# Fitting a minibinder to a sensor kinase's beta sheet

Our target is a protein from Erysipelotrichales that contains a sensor histidine kinase NatK C-terminal domain. The site is a stretch of beta sheet and an adjoining loop.

Here is the target, possibly a single domain of the full protein: MFEYFLVFEKEESLNLELQPLSDLLNYIRENIEFMQQDDMNITYTLEDEHYQIACNIEMLQRAMDNLFSNMHKYADHSATAIVHGICEGNQYQLYMSNQICIDDEKVESNRIGLKSVEKIIMMHNGTVNIDVKGNTFTVVLELPLVIAE

And here is our starting minibinder, 69 residues long: QLTMEEKRELVRKIVDRLMKEEGVDAEARITTYEVPNGEVHAIVKVKASEEFVEKLREVLKDENVVVIR

Modelled complex:
């Protein structure tokens, strides 16, 4: 059910527009600051340069909401989570890492919770990679950058 | 503990060695970052086959490195 709904939205929202990178980064920062106000330990650095992203910004904002809500839900809040965003070549690379208690059901639920993020990012010609090593859950998300003129 | 530059150089050497051993000529980009406990972690993006990426992951499994395509 949910997967079919996302596919339908993907087809309706394939009309991508150039938006400033800074608008997406401000939205990400707002998500992080909300979680910090809710006593989650997060350190972050978000590189911002004069680039654009071809996107449906509302879909990307929905993806970011799901991404950070998932981190908030599954992270071990006694440890510090990390968010690093950099401009790497022609891609924006968003690295996110948090500690978890090793629990196969929670790891699988975490991965399932990110499937909508993966689909939205793929619709934007990006990628999402998930890596789990011991107690460390890592997501690396990349989106193509366009040089602003 | 390695600095971010020392980590980058170590990871670069490992990636380059595996590429030479496997006969792979591909672009690899390395990003390093410091986590709160003082450790330096890295991301390697390599435009290569899934087979090569898996071999690289195995070689780097103890190095605090995430390999992506």
């Amino acid at each position: 059910m949910f997967e079919y709904f996302l596919v339908f939205e993907k087809e309706e929202s394939l009309n991508l527009e150039l938006q400033p990178l800074s608008d997406l980064l401000n939205y990400i920062r707002e998500n992080i600051e909300f979680m910090q106000q809710d006593d989650m330990n997060i350190t972050y650095t978000l590189e911002d340069e004069h680039y654009q992203i071809a996107c449906n910004i509302e879909m990307l904002q929905r993806a970011m909401d799901n991404l950070f809500s998932n981190m908030h839900k599954y992270a071990d809040h006694s440890a510090t989570a990390i968010v690093h965003g950099i401009c790497e070549g022609n891609q924006y690379q968003l690295y996110m890492s948090n500690q978890i208690c090793i629990d196969d059901e929670k790891v699988e639920s975490n991965r399932i919770g990110l499937k909508s993020v993966e689909k939205i990012i793929m619709m934007h010609n990006g990628t999402v990679n998930i890596d789990v090593k011991g107690n460390t859950f890592t997501v690396v998300l990349e989106l193509p950058l366009v040089i602003a003129e | 503990q390695l600095t971010m530059e020392e980590k980058r150089e170590l990871v670069r050497k490992i990636v380059d060695r595996l590429m030479k051993e496997e006969g792979v000529d591909a672009e690899a980009r390395i990003t390093t970052y410091e986590v709160p406990n003082g450790e330096v972690h890295a991301i390697v993006k390599v435009k290569a086959s899934e087979e090569f990426v898996e071999k690289l992951r195995e070689v780097l499994k103890d190095e605090n490195v995430v390999v992506i395509r």

All the structures and binding effects here are computed, and none has been tested experimentally.

The binder starts with three strands against the target. On the first, Tyr33 lies against the target's His84 and Tyr95. On the second, Lys45 forms a salt bridge with the target's Glu142. The third runs past the target's Asn129, Asp131 and Lys133. Each mutant is made from the best design so far, which we call the incumbent.

## The third strand and nearby positions

With isoleucine 68 changed to glutamate, the binder's predicted hold on the target loosens. The isoleucine rests on the target's Asn129 and Val140, whereas the mutant cannot be placed reliably. A charge is plausibly a poor neighbour for that nonpolar valine. We keep isoleucine.

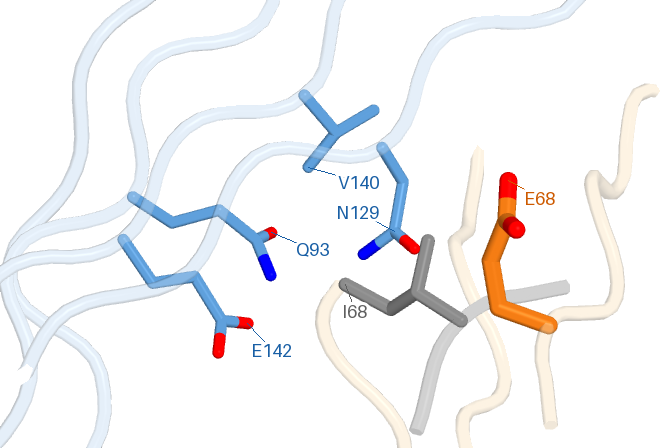
Isoleucine 68 (gray) to glutamate (orange), with the target's Gln93, Asn129, Val140 and Glu142 in blue. Only one of the repeated predictions is pictured each time, with dashes for its possible hydrogen bonds; some don't hold up in repeat predictions, and the text doesn't count them.

Next, valine 66 to tyrosine: likely a poorer binder than the incumbent. Valine sits against the target's Asp131 and Thr138. The mutant's position is uncertain, so we can only suspect that the ring is too bulky.

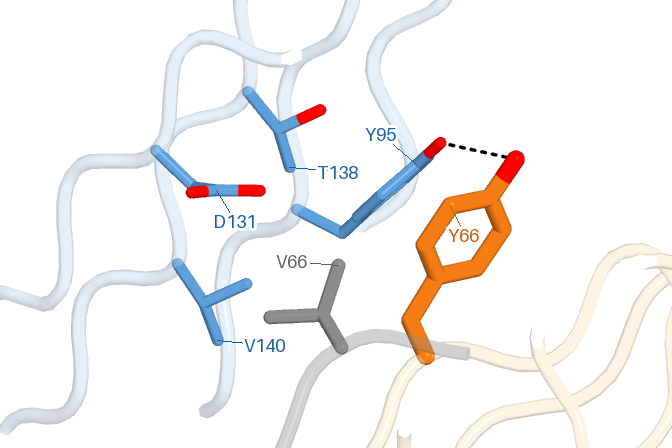
Valine 66 to tyrosine, with the target's Tyr95, Asp131, Thr138 and Val140.

Changing histidine 41 to glycine and isoleucine 68 to asparagine yields a binder expected to grip less firmly. In the incumbent, the second-strand histidine only grazes the target's Tyr95, while the isoleucine covers the target's Val140. No convincing arrangement emerges for the mutant. Glycine may loosen its strand and asparagine may sacrifice nonpolar contact, but we cannot separate the two.

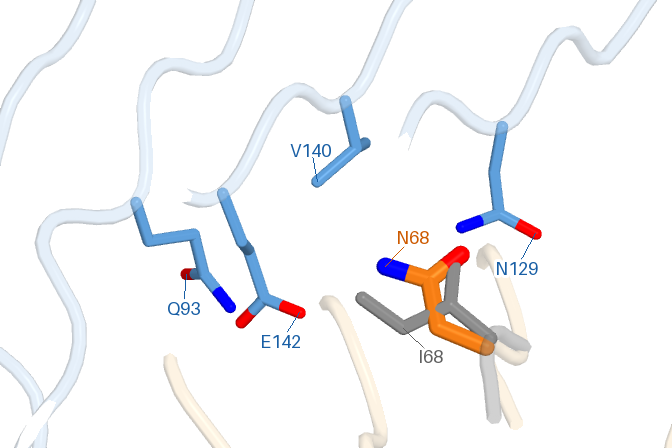
Isoleucine 68 to asparagine, overlaid on the earlier pose, with the target's Gln93, Asn129, Val140 and Glu142.

The binder is next modified by changing valine 65 to arginine, and its predicted affinity falls. Valine hydrogen-bonds to the target's Lys133 through the backbone, and the mutant has no dependable placement. Arginine has the same backbone atoms, so perhaps what it lacks is valine's preference for a strand shape.

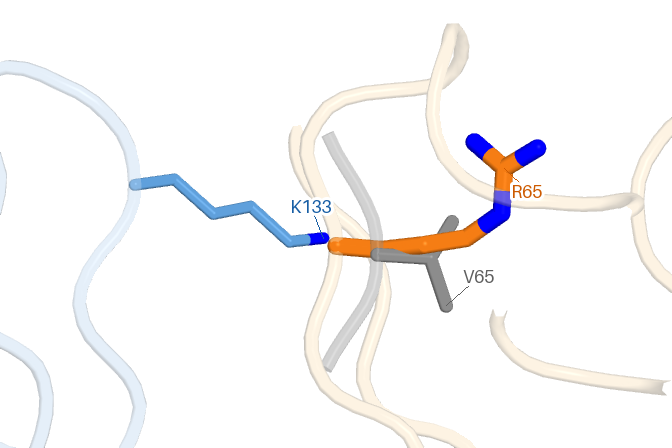
Valine 65 to arginine, overlaid on the earlier pose, with the target's Lys133.

## The loops and the first strand

Against the incumbent, proline 36 to isoleucine likely loses on binding. This loop proline touches the target's Thr80 and Ile82, and how the mutant docks is unclear. Proline's ring restricts the backbone, which may hold the loop in a useful shape.

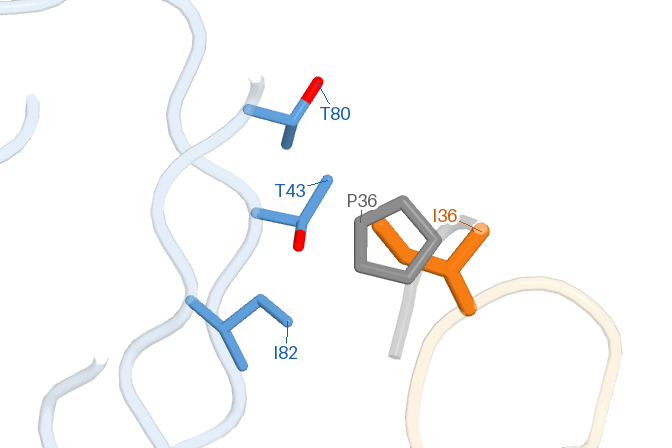
Proline 36 to isoleucine, with the target's Thr43, Thr80 and Ile82.

With lysine 61 changed to leucine, the modelled hold tightens. Both residues merely brush the target's Lys133 from a binder loop, so the contacts don't explain the gain, although removing a positive charge near another could help. This mutant becomes the incumbent.

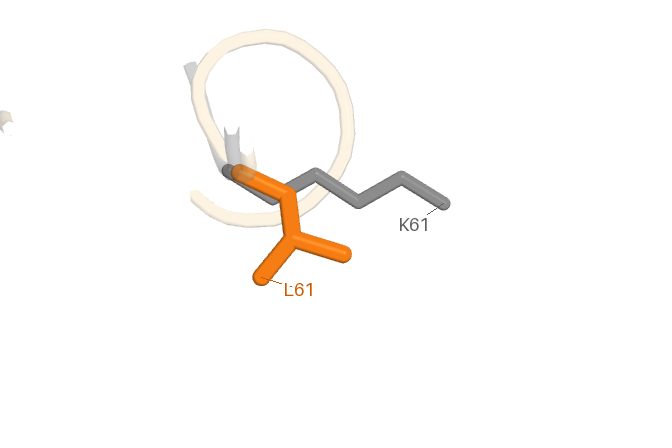
Lysine 61 to leucine, with no target residue close enough to draw.

Now leucine 61 to tyrosine, together with valine 66 to asparagine: likely a weaker binder than the incumbent. Beforehand, the leucine skims the target's Lys133 and the valine leans on its Asp131. Afterwards, we have no trustworthy contacts to read, and either change could be responsible.

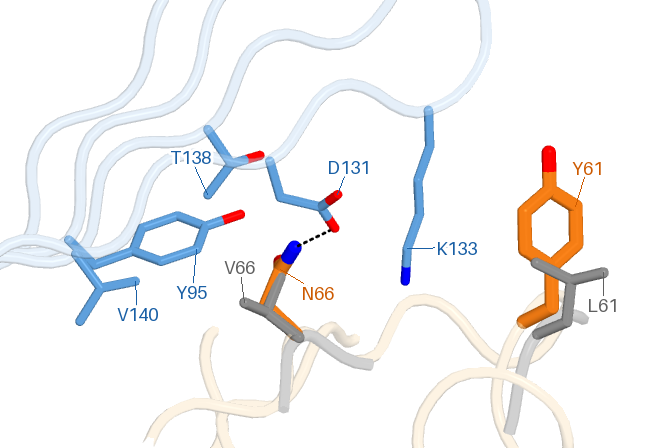
Leucine 61 to tyrosine and valine 66 to asparagine, with the target's Tyr95, Asp131, Lys133, Thr138 and Val140.

Tyrosine 33 to phenylalanine yields a binder predicted to grip far more firmly. The ring still lies against the target's His84 and Tyr95, but it loses its hydroxyl and the hydrogen bond that the incumbent makes from here to Tyr95. The binder's His41 now presses against that tyrosine and hydrogen-bonds to it, so removing the hydroxyl may make way for a better partner. Elsewhere, the binder's Arg57 gains contact with the target's Asp131, while the binder's Arg29 and Ile43 lose the target's Glu88 and Val140, respectively. We carry Phe33 forward alongside Leu61.

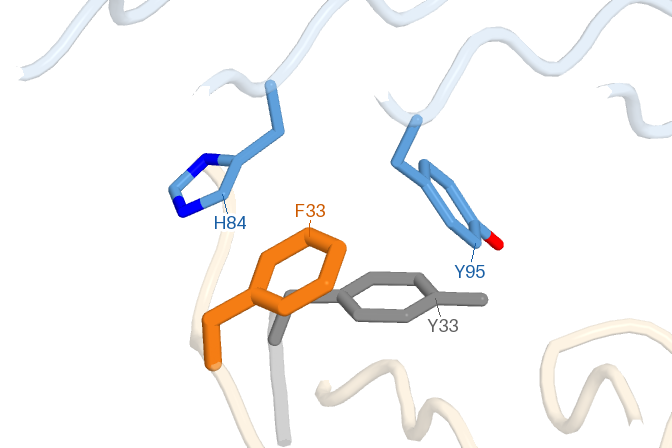
Tyrosine 33 to phenylalanine, with the target's His84 and Tyr95.

## The sheet face and its charged border

The binder is modified by changing isoleucine 68 to tyrosine, and its computed affinity falls sharply. Tyrosine keeps isoleucine's contacts with the target's Asn129, Val140 and Glu142, and even adds hydrogen bonds to the target's Gln93 and Glu142. But the binder's Lys45 no longer rests against Glu142, and its Arg57 loses a salt bridge to the target's Asp131. Accommodating the ring seems to cost more than the new bonds repay.

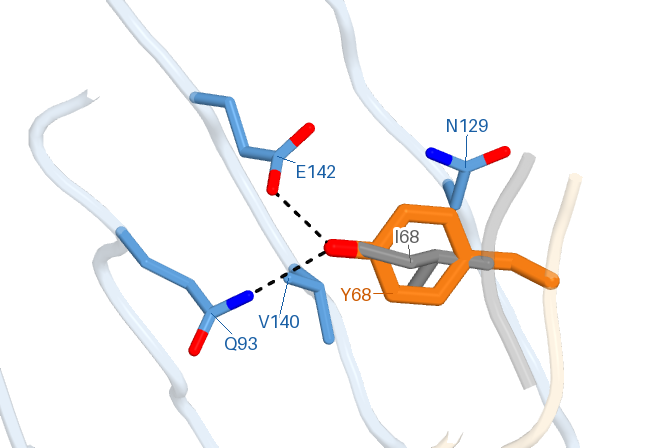
Isoleucine 68 to tyrosine, with the target's Gln93, Asn129, Val140 and Glu142.

Against the incumbent, proline 36 to threonine with valine 66 to aspartate likely loses by a wide margin. At this stage the proline meets the target's Thr43, and the valine nestles among the target's Tyr95, Asp131, Thr138 and Val140. The mutant cannot be positioned with confidence. Repulsion from Asp131 is a reasonable suspect, but the loop change may contribute too.

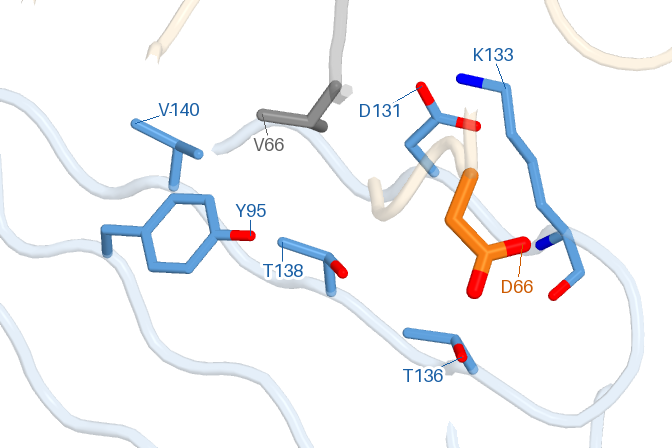
Valine 66 to aspartate, overlaid on the earlier pose, with target residues including Tyr95, Asp131, Thr138 and Val140.

With arginine 57 changed to glutamate and glutamate 63 to leucine, the predicted hold loosens. On the binder's second helix, the salt bridge to the target's Asp131 gives way to neighbouring negative charges. In the loop, Glu63 touches the target's Lys133 and hydrogen-bonds to its Thr136, whereas leucine finds no lasting partner. Backbone hydrogen bonds from the binder's Leu60 and Val67 to the target also disappear. Both changes plausibly hurt.

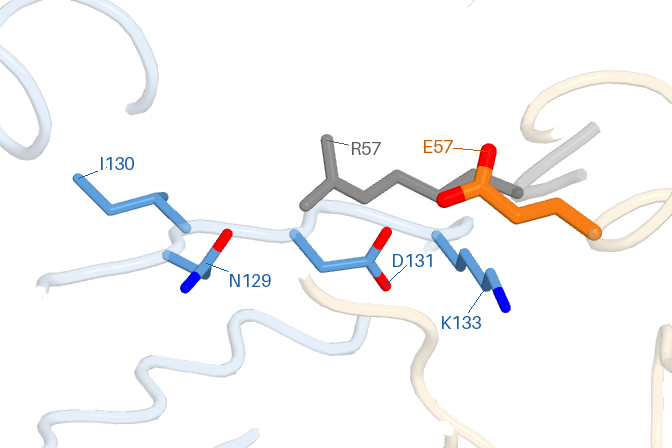
Arginine 57 to glutamate, with the target's Asn129, Ile130, Asp131 and Lys133.

Then valine 65 to glutamine: likely a poorer binder than the incumbent. The backbone hydrogen bond to the target's Lys133 goes, leaving only glancing contact. The binder's Val66 and Ile68 also lose the target's Val140 and Glu142, respectively, though its Arg29 gains a salt bridge to the target's Glu88. As with arginine here, the result suggests that valine's branched side chain helps keep the strand in line.

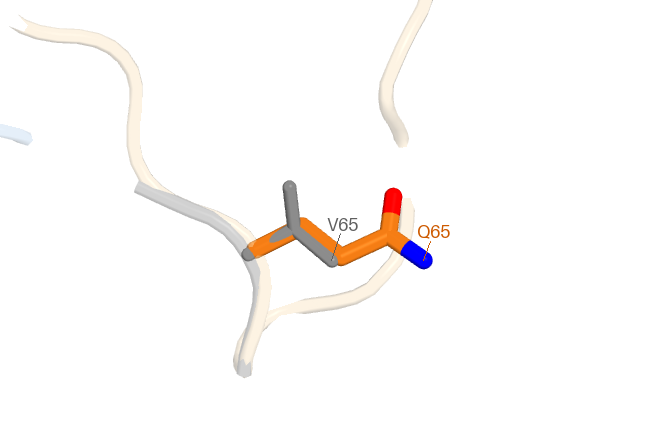
Valine 65 to glutamine, with no target residue near enough to show.

Isoleucine 43 to phenylalanine yields a binder expected to grip far less firmly. This second-strand position keeps the target's Gln93 and Tyr95 and now reaches its Ile86 as well. Next door, however, the binder's Val67 loses its backbone hydrogen bond to the target's Asp131, and the binder's Val66 and Ile68 lose some packing. The larger side chain may be levering the third strand away.

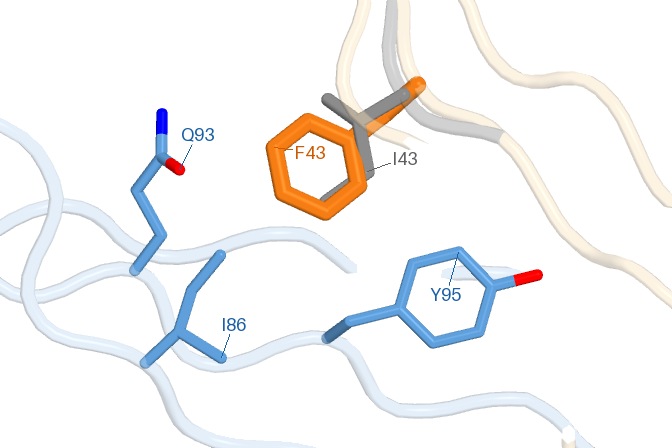
Isoleucine 43 to phenylalanine, with the target's Ile86, Gln93 and Tyr95.

When the binder is modified by changing glutamate 63 to arginine, its predicted affinity falls. The contacts with the target's Lys133 and Thr136 vanish, as does the salt bridge from the binder's Arg57 to the target's Asp131. Neither leucine nor arginine engages the target steadily here, which suggests that an acid suits this spot beside a lysine and a hydroxyl.

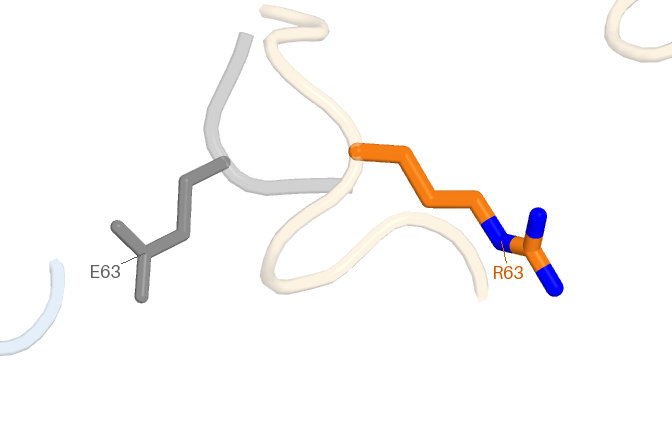
Glutamate 63 to arginine, with the old binder overlaid on the new pose and no target residue close enough to draw.

Against the incumbent, methionine 19 to leucine with valine 66 to alanine likely wins on binding. Position 19, in the first helix, has no consistent target contact before or after. Alanine retains only the target's Thr138 from valine's partners, and a backbone hydrogen bond to the target's Lys133 now comes from the binder's Arg57 instead of Leu60. A smaller side chain may seat the strand better, or leucine may help the fold; we cannot tell which. Both changes go forward.

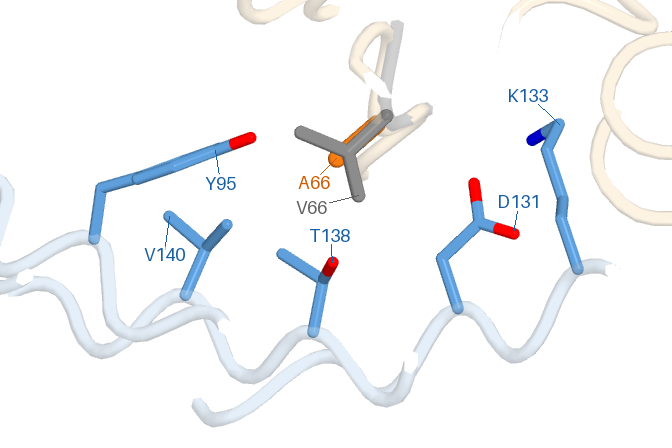
Valine 66 to alanine, with the target's Tyr95, Asp131, Lys133, Thr138 and Val140.

With arginine 69 changed to tyrosine, the modelled hold is essentially unchanged. This terminal residue keeps its backbone hydrogen bond to the target's Asn129 and now also lies against it, while the binder's Arg57 loses its backbone bond to the target's Lys133. The effects may cancel, and the incumbent stays.

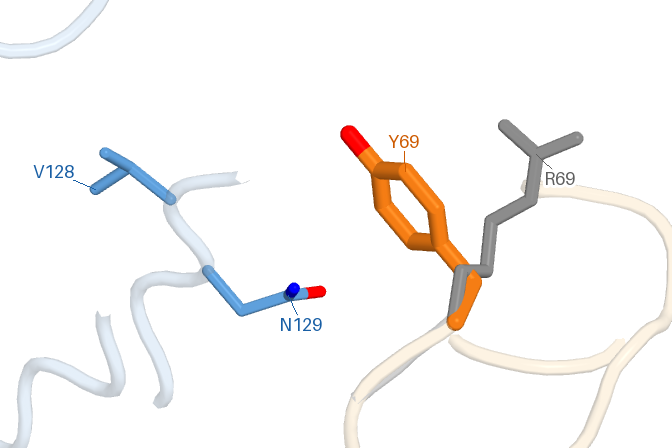
Arginine 69 to tyrosine, with the target's Val128 and Asn129.

## The whole interface

The best design carries Leu19, Phe33, Leu61 and Ala66, and is predicted to bind far better than the start, with a confidently modelled interface.

Here is its sequence: QLTMEEKRELVRKIVDRLLKEEGVDAEARITTFEVPNGEVHAIVKVKASEEFVEKLREVLLDENVAVIR

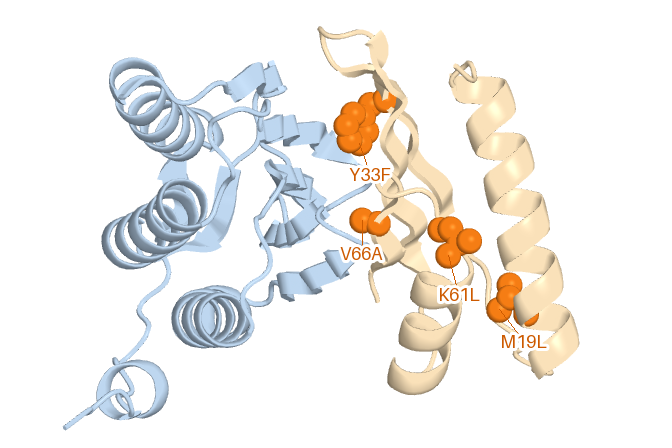
The final complex, with the target pale blue, the binder pale orange and the side chains that differ from the start as orange spheres.

So what does this target want? The predictions favor phenylalanine over tyrosine at binder position 33, against the target's His84 and Tyr95, with the binder's His41 supplying the hydrogen bond. They favor backbone bonds from binder positions 65, 67 and 69 to the target's Lys133, Asp131 and Asn129, supported by valine at 65, a small nonpolar residue at 66 and isoleucine at 43 and 68. In the binder's loops, they prefer proline at 36 and leucine at 61. Around these, the favored design matches charges: its Lys45, Arg57 and Glu63 face the target's Glu142, Asp131 and Lys133.

On the binder, the predictions argue against aromatic rings at 43, 66 and 68, acids at 68 and probably 66, long polar side chains at 65, and charge reversal at 63 and probably 57. Above all, they discourage adding local contacts at the expense of the strand's backbone bonds or the neighbouring salt bridges.